# Reading a nanobody interface with a Fusobacterium excisionase family protein

The starting design was a 116-residue nanobody (VHH), modelled against an excisionase family DNA binding domain-containing protein from Fusobacterium.

Target sequence: MLEKYPDILKVPEISQILRIGIQKVYKLLKSGEIKNKKIGNLYFISKEDLIKYIRGNKTKNSSSLSIKEKRDESKI

Starting nanobody: EVQLVESGGGLVQAGGSLRLFCAASGFDADIYDMAWLRQAPGKRREWVALIDFLDDTEYADSVKDRFTISRDNAKNTVSLQMNSLKPEDTAIYFCARLRKGRIDLWGQGTQVTVSS

This is the structural model for those sequences.
Amino acid sequence: MLEKYPDILKVPEISQILRIGIQKVYKLLKSGEIKNKKIGNLYFISKEDLIKYIRGNKTKNSSSLSIKEKRDESKI
Amino acid sequence: EVQLVESGGGLVQAGGSLRLFCAASGFDADIYDMAWLRQAPGKRREWVALIDFLDDTEYADSVKDRFTISRDNAKNTVSLQMNSLKPEDTAIYFCARLRKGRIDLWGQGTQVTVSS
């Protein structure tokens, strides 16, 4: 998967891989939704961390939309 | 502070239309999958509509072809257009944010009442 990309990715490559605009990539990186390192103004993303984001961000299963009581007033 | 605030609910006659709005604060909604759910009195909360971060949509069978989920990224909002409303659509409607395939943020809800 992603064999034609280097092991360390930059913003334009993320934009191309996810098929989203550059501004949305910056939003994903700044929010921490995709694990990254920022050195100065530059973002560096491992291919492994991008793959983890893609796999963890799947919402195709309608049963996963069923709410489970997550916030419980009786618990810490 | 992150929050979701629903609005646009009210009383409407059967066959009518209503548009709900969900305003996101403290985060950019366009990087998340967003959903509408609803809860009728005495019933469990149920899934209504989903819009993913690529703007692909999914709907519960009971509302398919009558409801449309959309987003307005300039206003940081998600909307639910509800047409051909039925009394069975009466519920509190909740906007939700999904992370990693699970709901992690809810609004307080907006009441929709459809009279016959």

Residues are numbered sequentially along each chain, not by an antibody scheme. The binder's CDR1 lay against a target helix: D28 touched target K27, I31 rested on target K24, K27 and L28, and D30 made a salt bridge to target K27 and a backbone hydrogen bond to target K24. The backbone of binder F53 also bonded to that K24. Binder Y32 and R99 met target E33, and binder D33 hydrogen-bonded to target T59. Binder L98 touched the same threonine, while binder W47 and L50 lay on target L65, and binder W106 on target I67.

Nothing was measured in a lab: all structures were predicted, and each effect was judged from the computed interface. Each variant was made from, and compared with, the best design so far, called the reference.

## CDR1 and CDR2 around the target's lysine-bearing helix

Binder mutation D28->Y probably left predicted binding about as tight as before. Tyrosine lay against target K27, as aspartate had. The pose shifted and binder E58 reached target S66 and I67, with no net benefit.

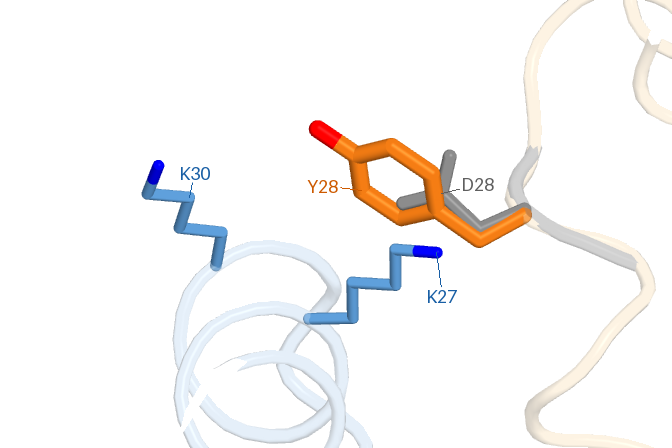
Binder D28->Y with target K27 and K30, the old binder laid onto the new pose (old side chain gray, new one orange, target residues blue). Here and below, any dashes link polar atoms that lie close in one sampled model; some don't hold up in repeat predictions, and the text doesn't count them.

Relative to the reference, D56->N in CDR2 seemed to leave predicted complex formation unaffected. The pose moved, but neither side chain held a steady target contact, which may explain why removing the charge mattered little.

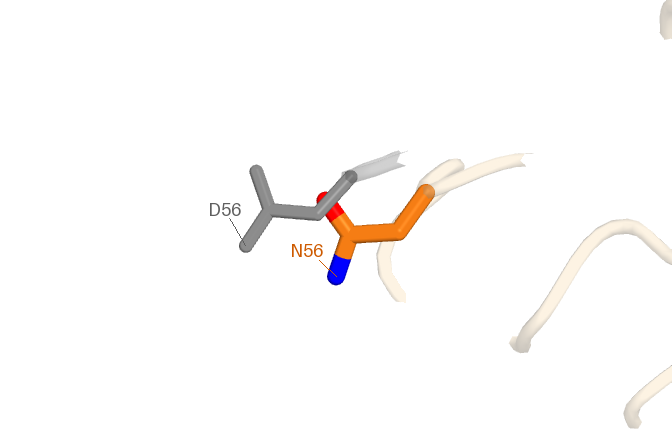
Binder D56->N, with no target residue near enough to draw.

I31->P in CDR1 was expected to weaken the complex. Isoleucine had fitted against target K24, K27 and L28, whereas the variant could not be placed reliably. Proline offers less nonpolar reach and constrains the backbone, and either change could have unsettled the loop.

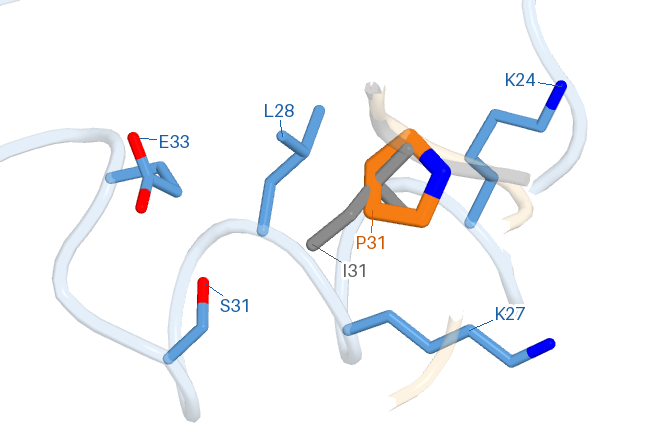
Binder I31->P laid onto the earlier pose, with target K24, K27, L28, S31 and E33.

Next door, D30->W probably loosened binding in the model. Aspartate had engaged target K24 and K27, and with tryptophan no dependable arrangement emerged. A bulky, neutral ring presumably served these lysines less well than a carboxylate.

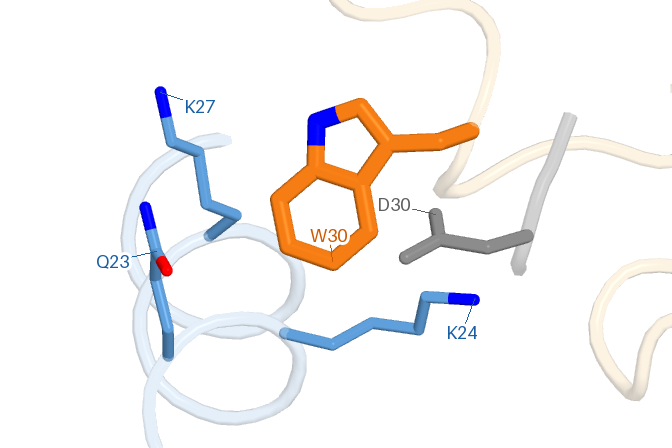
Binder D30->W with target Q23, K24 and K27.

Compared with the reference, D30->L appeared to disfavor the modelled complex. Its placement was also uncertain. Leucine is much smaller than tryptophan, so the shared loss of the salt bridge to target K27 was a likelier cause than bulk alone.

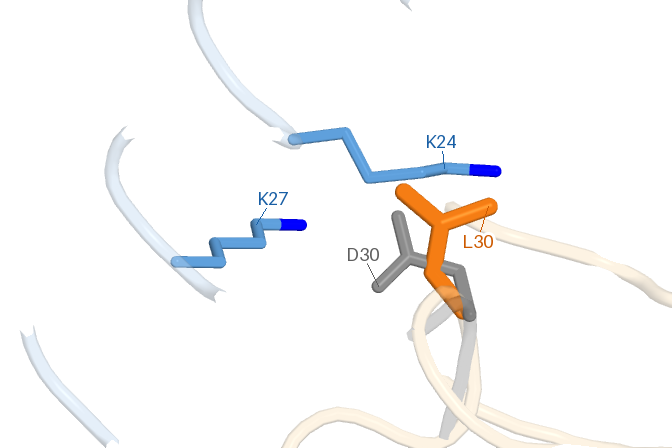
Binder D30->L laid onto the earlier pose, with target K24 and K27.

Note that L54->T in CDR2 was expected to strengthen the complex, and this variant became the reference. Leucine had only grazed target L18 and I20, while threonine settled against I20. In the shifted pose, binder F53 gained target L28 and Y53 and binder W47 gained target S62, although binder R99 lost its packing against target E33. The shorter side chain may have let CDR2 seat more closely.

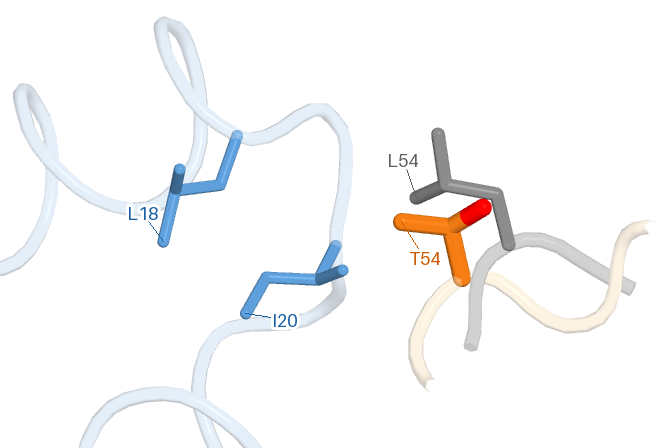
Binder L54->T with target L18 and I20.

## Acidic side chains in CDR2 and CDR1

With T54 carried forward, E58->Q in CDR2 probably left modelled binding just as tight. Glutamate had touched and hydrogen-bonded to target S62, whereas glutamine merely brushed target N61. Both the charge and that bond therefore looked dispensable.

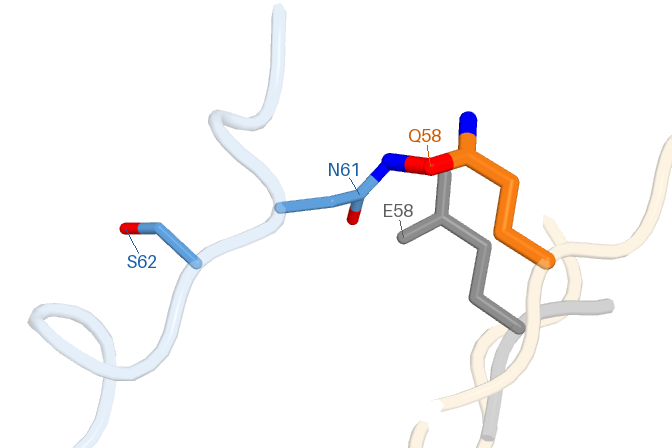
Binder E58->Q with target N61 and S62.

Against the same reference, E58->G seemed to disfavor predicted complex formation. Glycine scarcely reached target L65, the pose shifted, and both this position and binder W47 lost target S62. The missing hydrogen bond was a poor explanation, since glutamine had lacked it too. Glycine's flexibility or lack of a side chain may have mattered more.

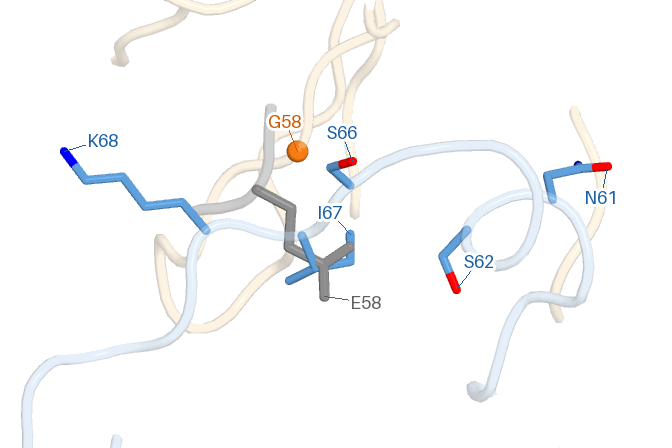
Binder E58->G with target N61, S62, S66, I67 and K68.

Back in CDR1, D30->E was expected to leave the complex about as stable. Glutamate kept contact with target K24 and K27, including the salt bridge to K27, but lost the backbone bond to K24. As the pose adjusted, binder R45 met target I67 and binder W47 left target S62. Set beside tryptophan and leucine, this suggested that negative charge mattered more here than exact length.

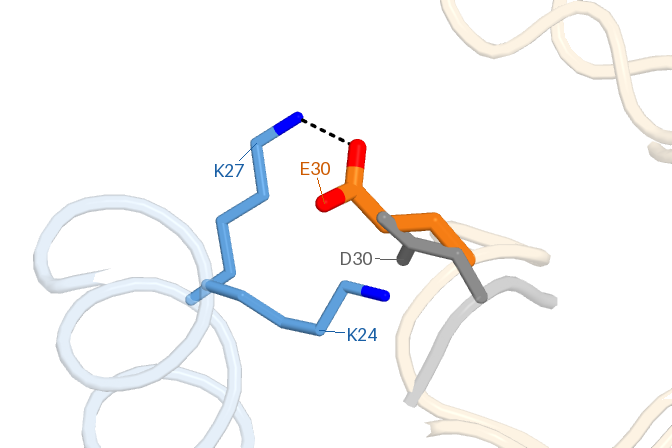
Binder D30->E with target K24 and K27.

## The CDRs around target N57 and K58

G101->W in CDR3 probably made predicted binding less tight. Glycine had skimmed target G56 through T59 and K68. Tryptophan bonded to the backbone of target N57 and pressed against target N57, K58, L65 and K70. However, the pose moved, separating binder D33 from target T59, binder W47 from target S62, and binder F53 from target L28. The local gains apparently did not repay the wider disturbance.

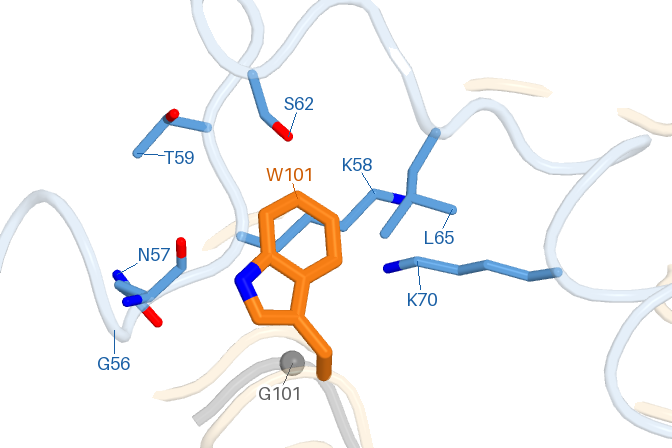
Binder G101->W with target G56, N57, K58, T59, S62, L65 and K70, the old binder laid onto the new pose.

Relative to the reference, D33->N in CDR1 seemed to favor complex formation in the model, and it joined T54 in the new reference. The position exchanged a hydrogen bond to target T59 for one to the backbone of target N57. Asparagine can donate a hydrogen bond to a backbone carbonyl, which charged aspartate cannot, and this may have allowed the switch. Binder D52 also gained a salt bridge to target K58, and binder F53 traded target I20 for N57, while binder D30 lost its packing against target K27.

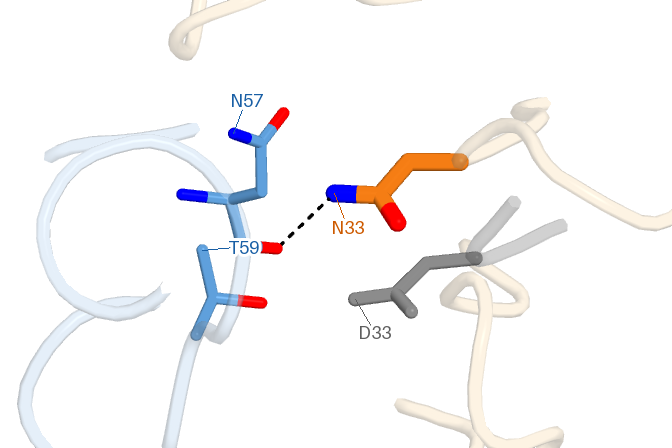
Binder D33->N with target N57 and T59.

F53->I in CDR2 was expected to weaken the complex. The phenyl ring had spanned target L18, Y53, N57 and K58. Isoleucine kept the backbone bond to target K24 but rested only on target I20. The shifted pose also broke the links from binder N33 to target N57 and from binder D52 to target K58, suggesting that the ring helped position its polar neighbours.

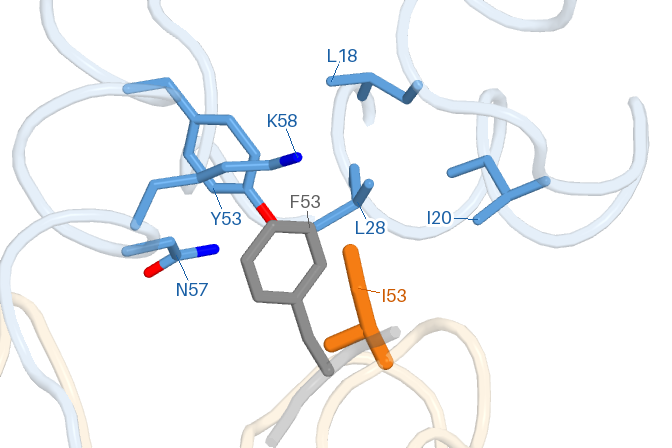
Binder F53->I with target L18, I20, L28, Y53, N57 and K58.

The adjacent mutation D52->I probably reduced predicted affinity. Aspartate had paired with target K58, while isoleucine found no lasting partner. Binder T54 and D56 lost that lysine too. The altered pose brought binder W47, F53 and E58 against target L65, I20 and N61, respectively, but these contacts apparently could not replace the polar cluster around the lysine.

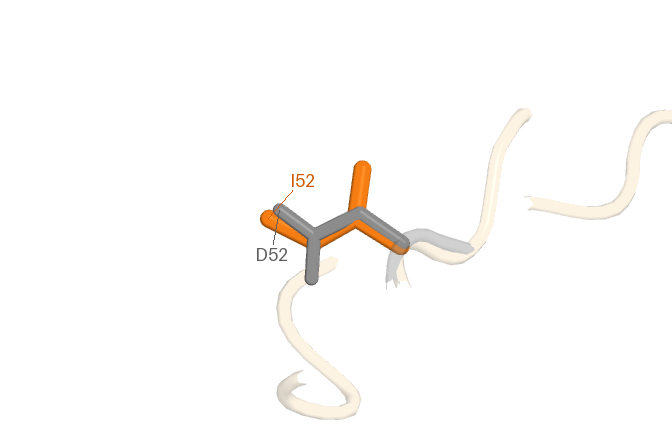
Binder D52->I, the old binder laid onto the new pose, with no target residue near enough to draw.

## Packing near target Y53 and T59

Compared with the reference, K100->W in CDR3 appeared to favor the predicted complex, and it was carried forward with T54 and N33. Lysine had contributed only a backbone hydrogen bond to target N57. Tryptophan kept it and added contact with target K52, Y53 and G56. The pose shifted, giving binder D52 hydrogen bonds to target T59 and costing binder G101 its backbone bond to target G56. The broad ring plausibly covered this helical surface better, and removing a positive charge near target K52 may also have helped.

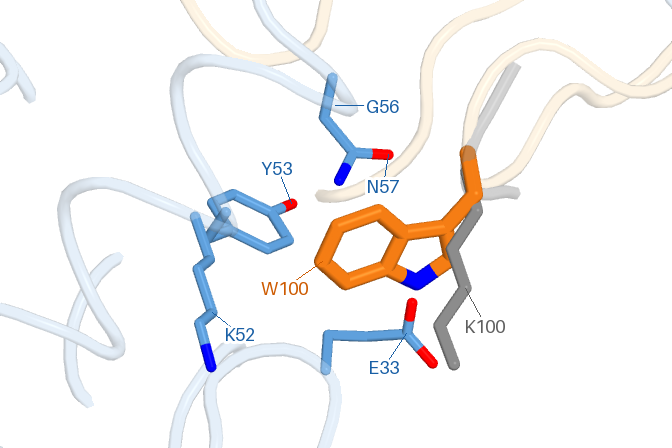
Binder K100->W with target E33, K52, Y53, G56 and N57.

L50->I in CDR2 probably left computed binding just as tight. Both isomers touched target T59, and isoleucine also reached target K68. The site seemed to accept either branching pattern, and the reference kept leucine.

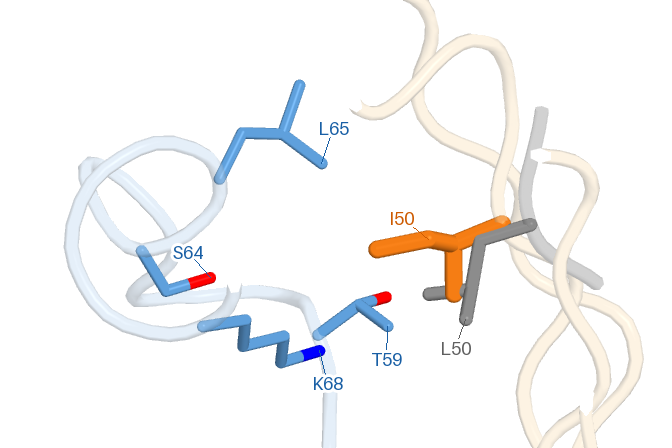
Binder L50->I with target T59, S64, L65 and K68.

Relative to that reference, F53->W was predicted to disfavor complex formation strongly. Phenylalanine had nestled among target L18, L28, Y53, N57 and K58, with its backbone bonded to target K24. The tryptophan variant had no trustworthy pose. Its larger ring may not have fitted, and together with the isoleucine result this pointed to a need for a particular shape as well as hydrophobicity.

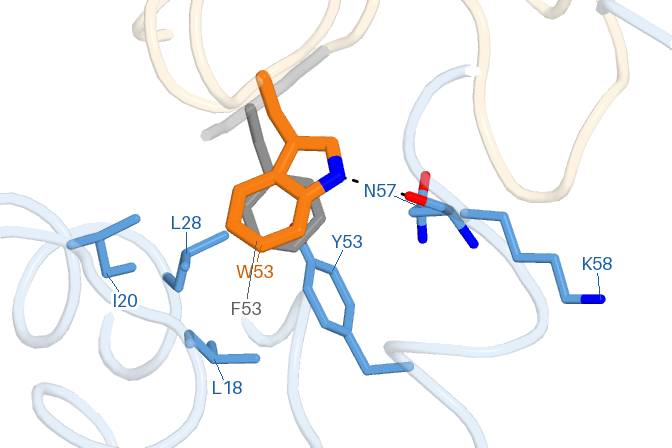
Binder F53->W with target L18, I20, L28, Y53, N57 and K58.

## The interface as a whole

The best design was D33->N/L54->T/K100->W. Its interface was modelled with confidence, and it was predicted to be a far better binder than the start.

Final nanobody: EVQLVESGGGLVQAGGSLRLFCAASGFDADIYNMAWLRQAPGKRREWVALIDFTDDTEYADSVKDRFTISRDNAKNTVSLQMNSLKPEDTAIYFCARLRWGRIDLWGQGTQVTVSS

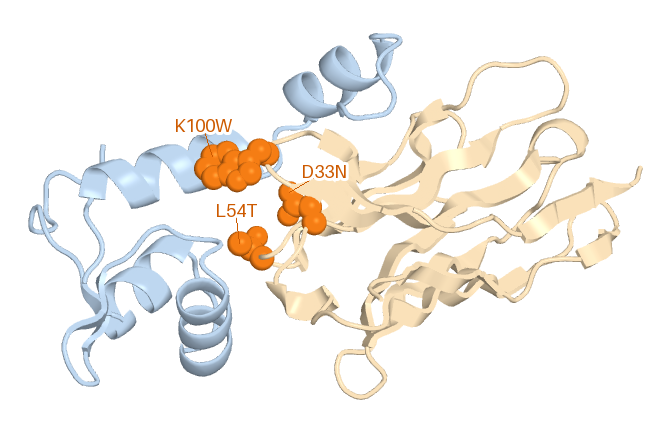
The final complex, with the target pale blue, the binder pale orange and the side chains that differ from the start as orange spheres.

Against the target helix bearing K24 and K27, the predictions favored an acid at binder position 30 and isoleucine at 31, with binder Y32 and R99 meeting target E33 nearby. At the centre they favored phenylalanine at binder 53 and the small, polar threonine at 54. Target N57 through T59 was best served by an amide at binder 33 and a carboxylate at 52, and the surface around target K52 and Y53 by tryptophan at binder 100.

Binder positions 28, 50 and 56 each tolerated the one substitution tried, although D28 and D56 were tested before they formed their final salt bridges. Binder 58 accepted glutamine. The predictions disfavored hydrophobic replacements for the binder's acids at 30 and 52, proline at 31, glycine at 58, tryptophan at 101, and isoleucine or especially tryptophan at 53.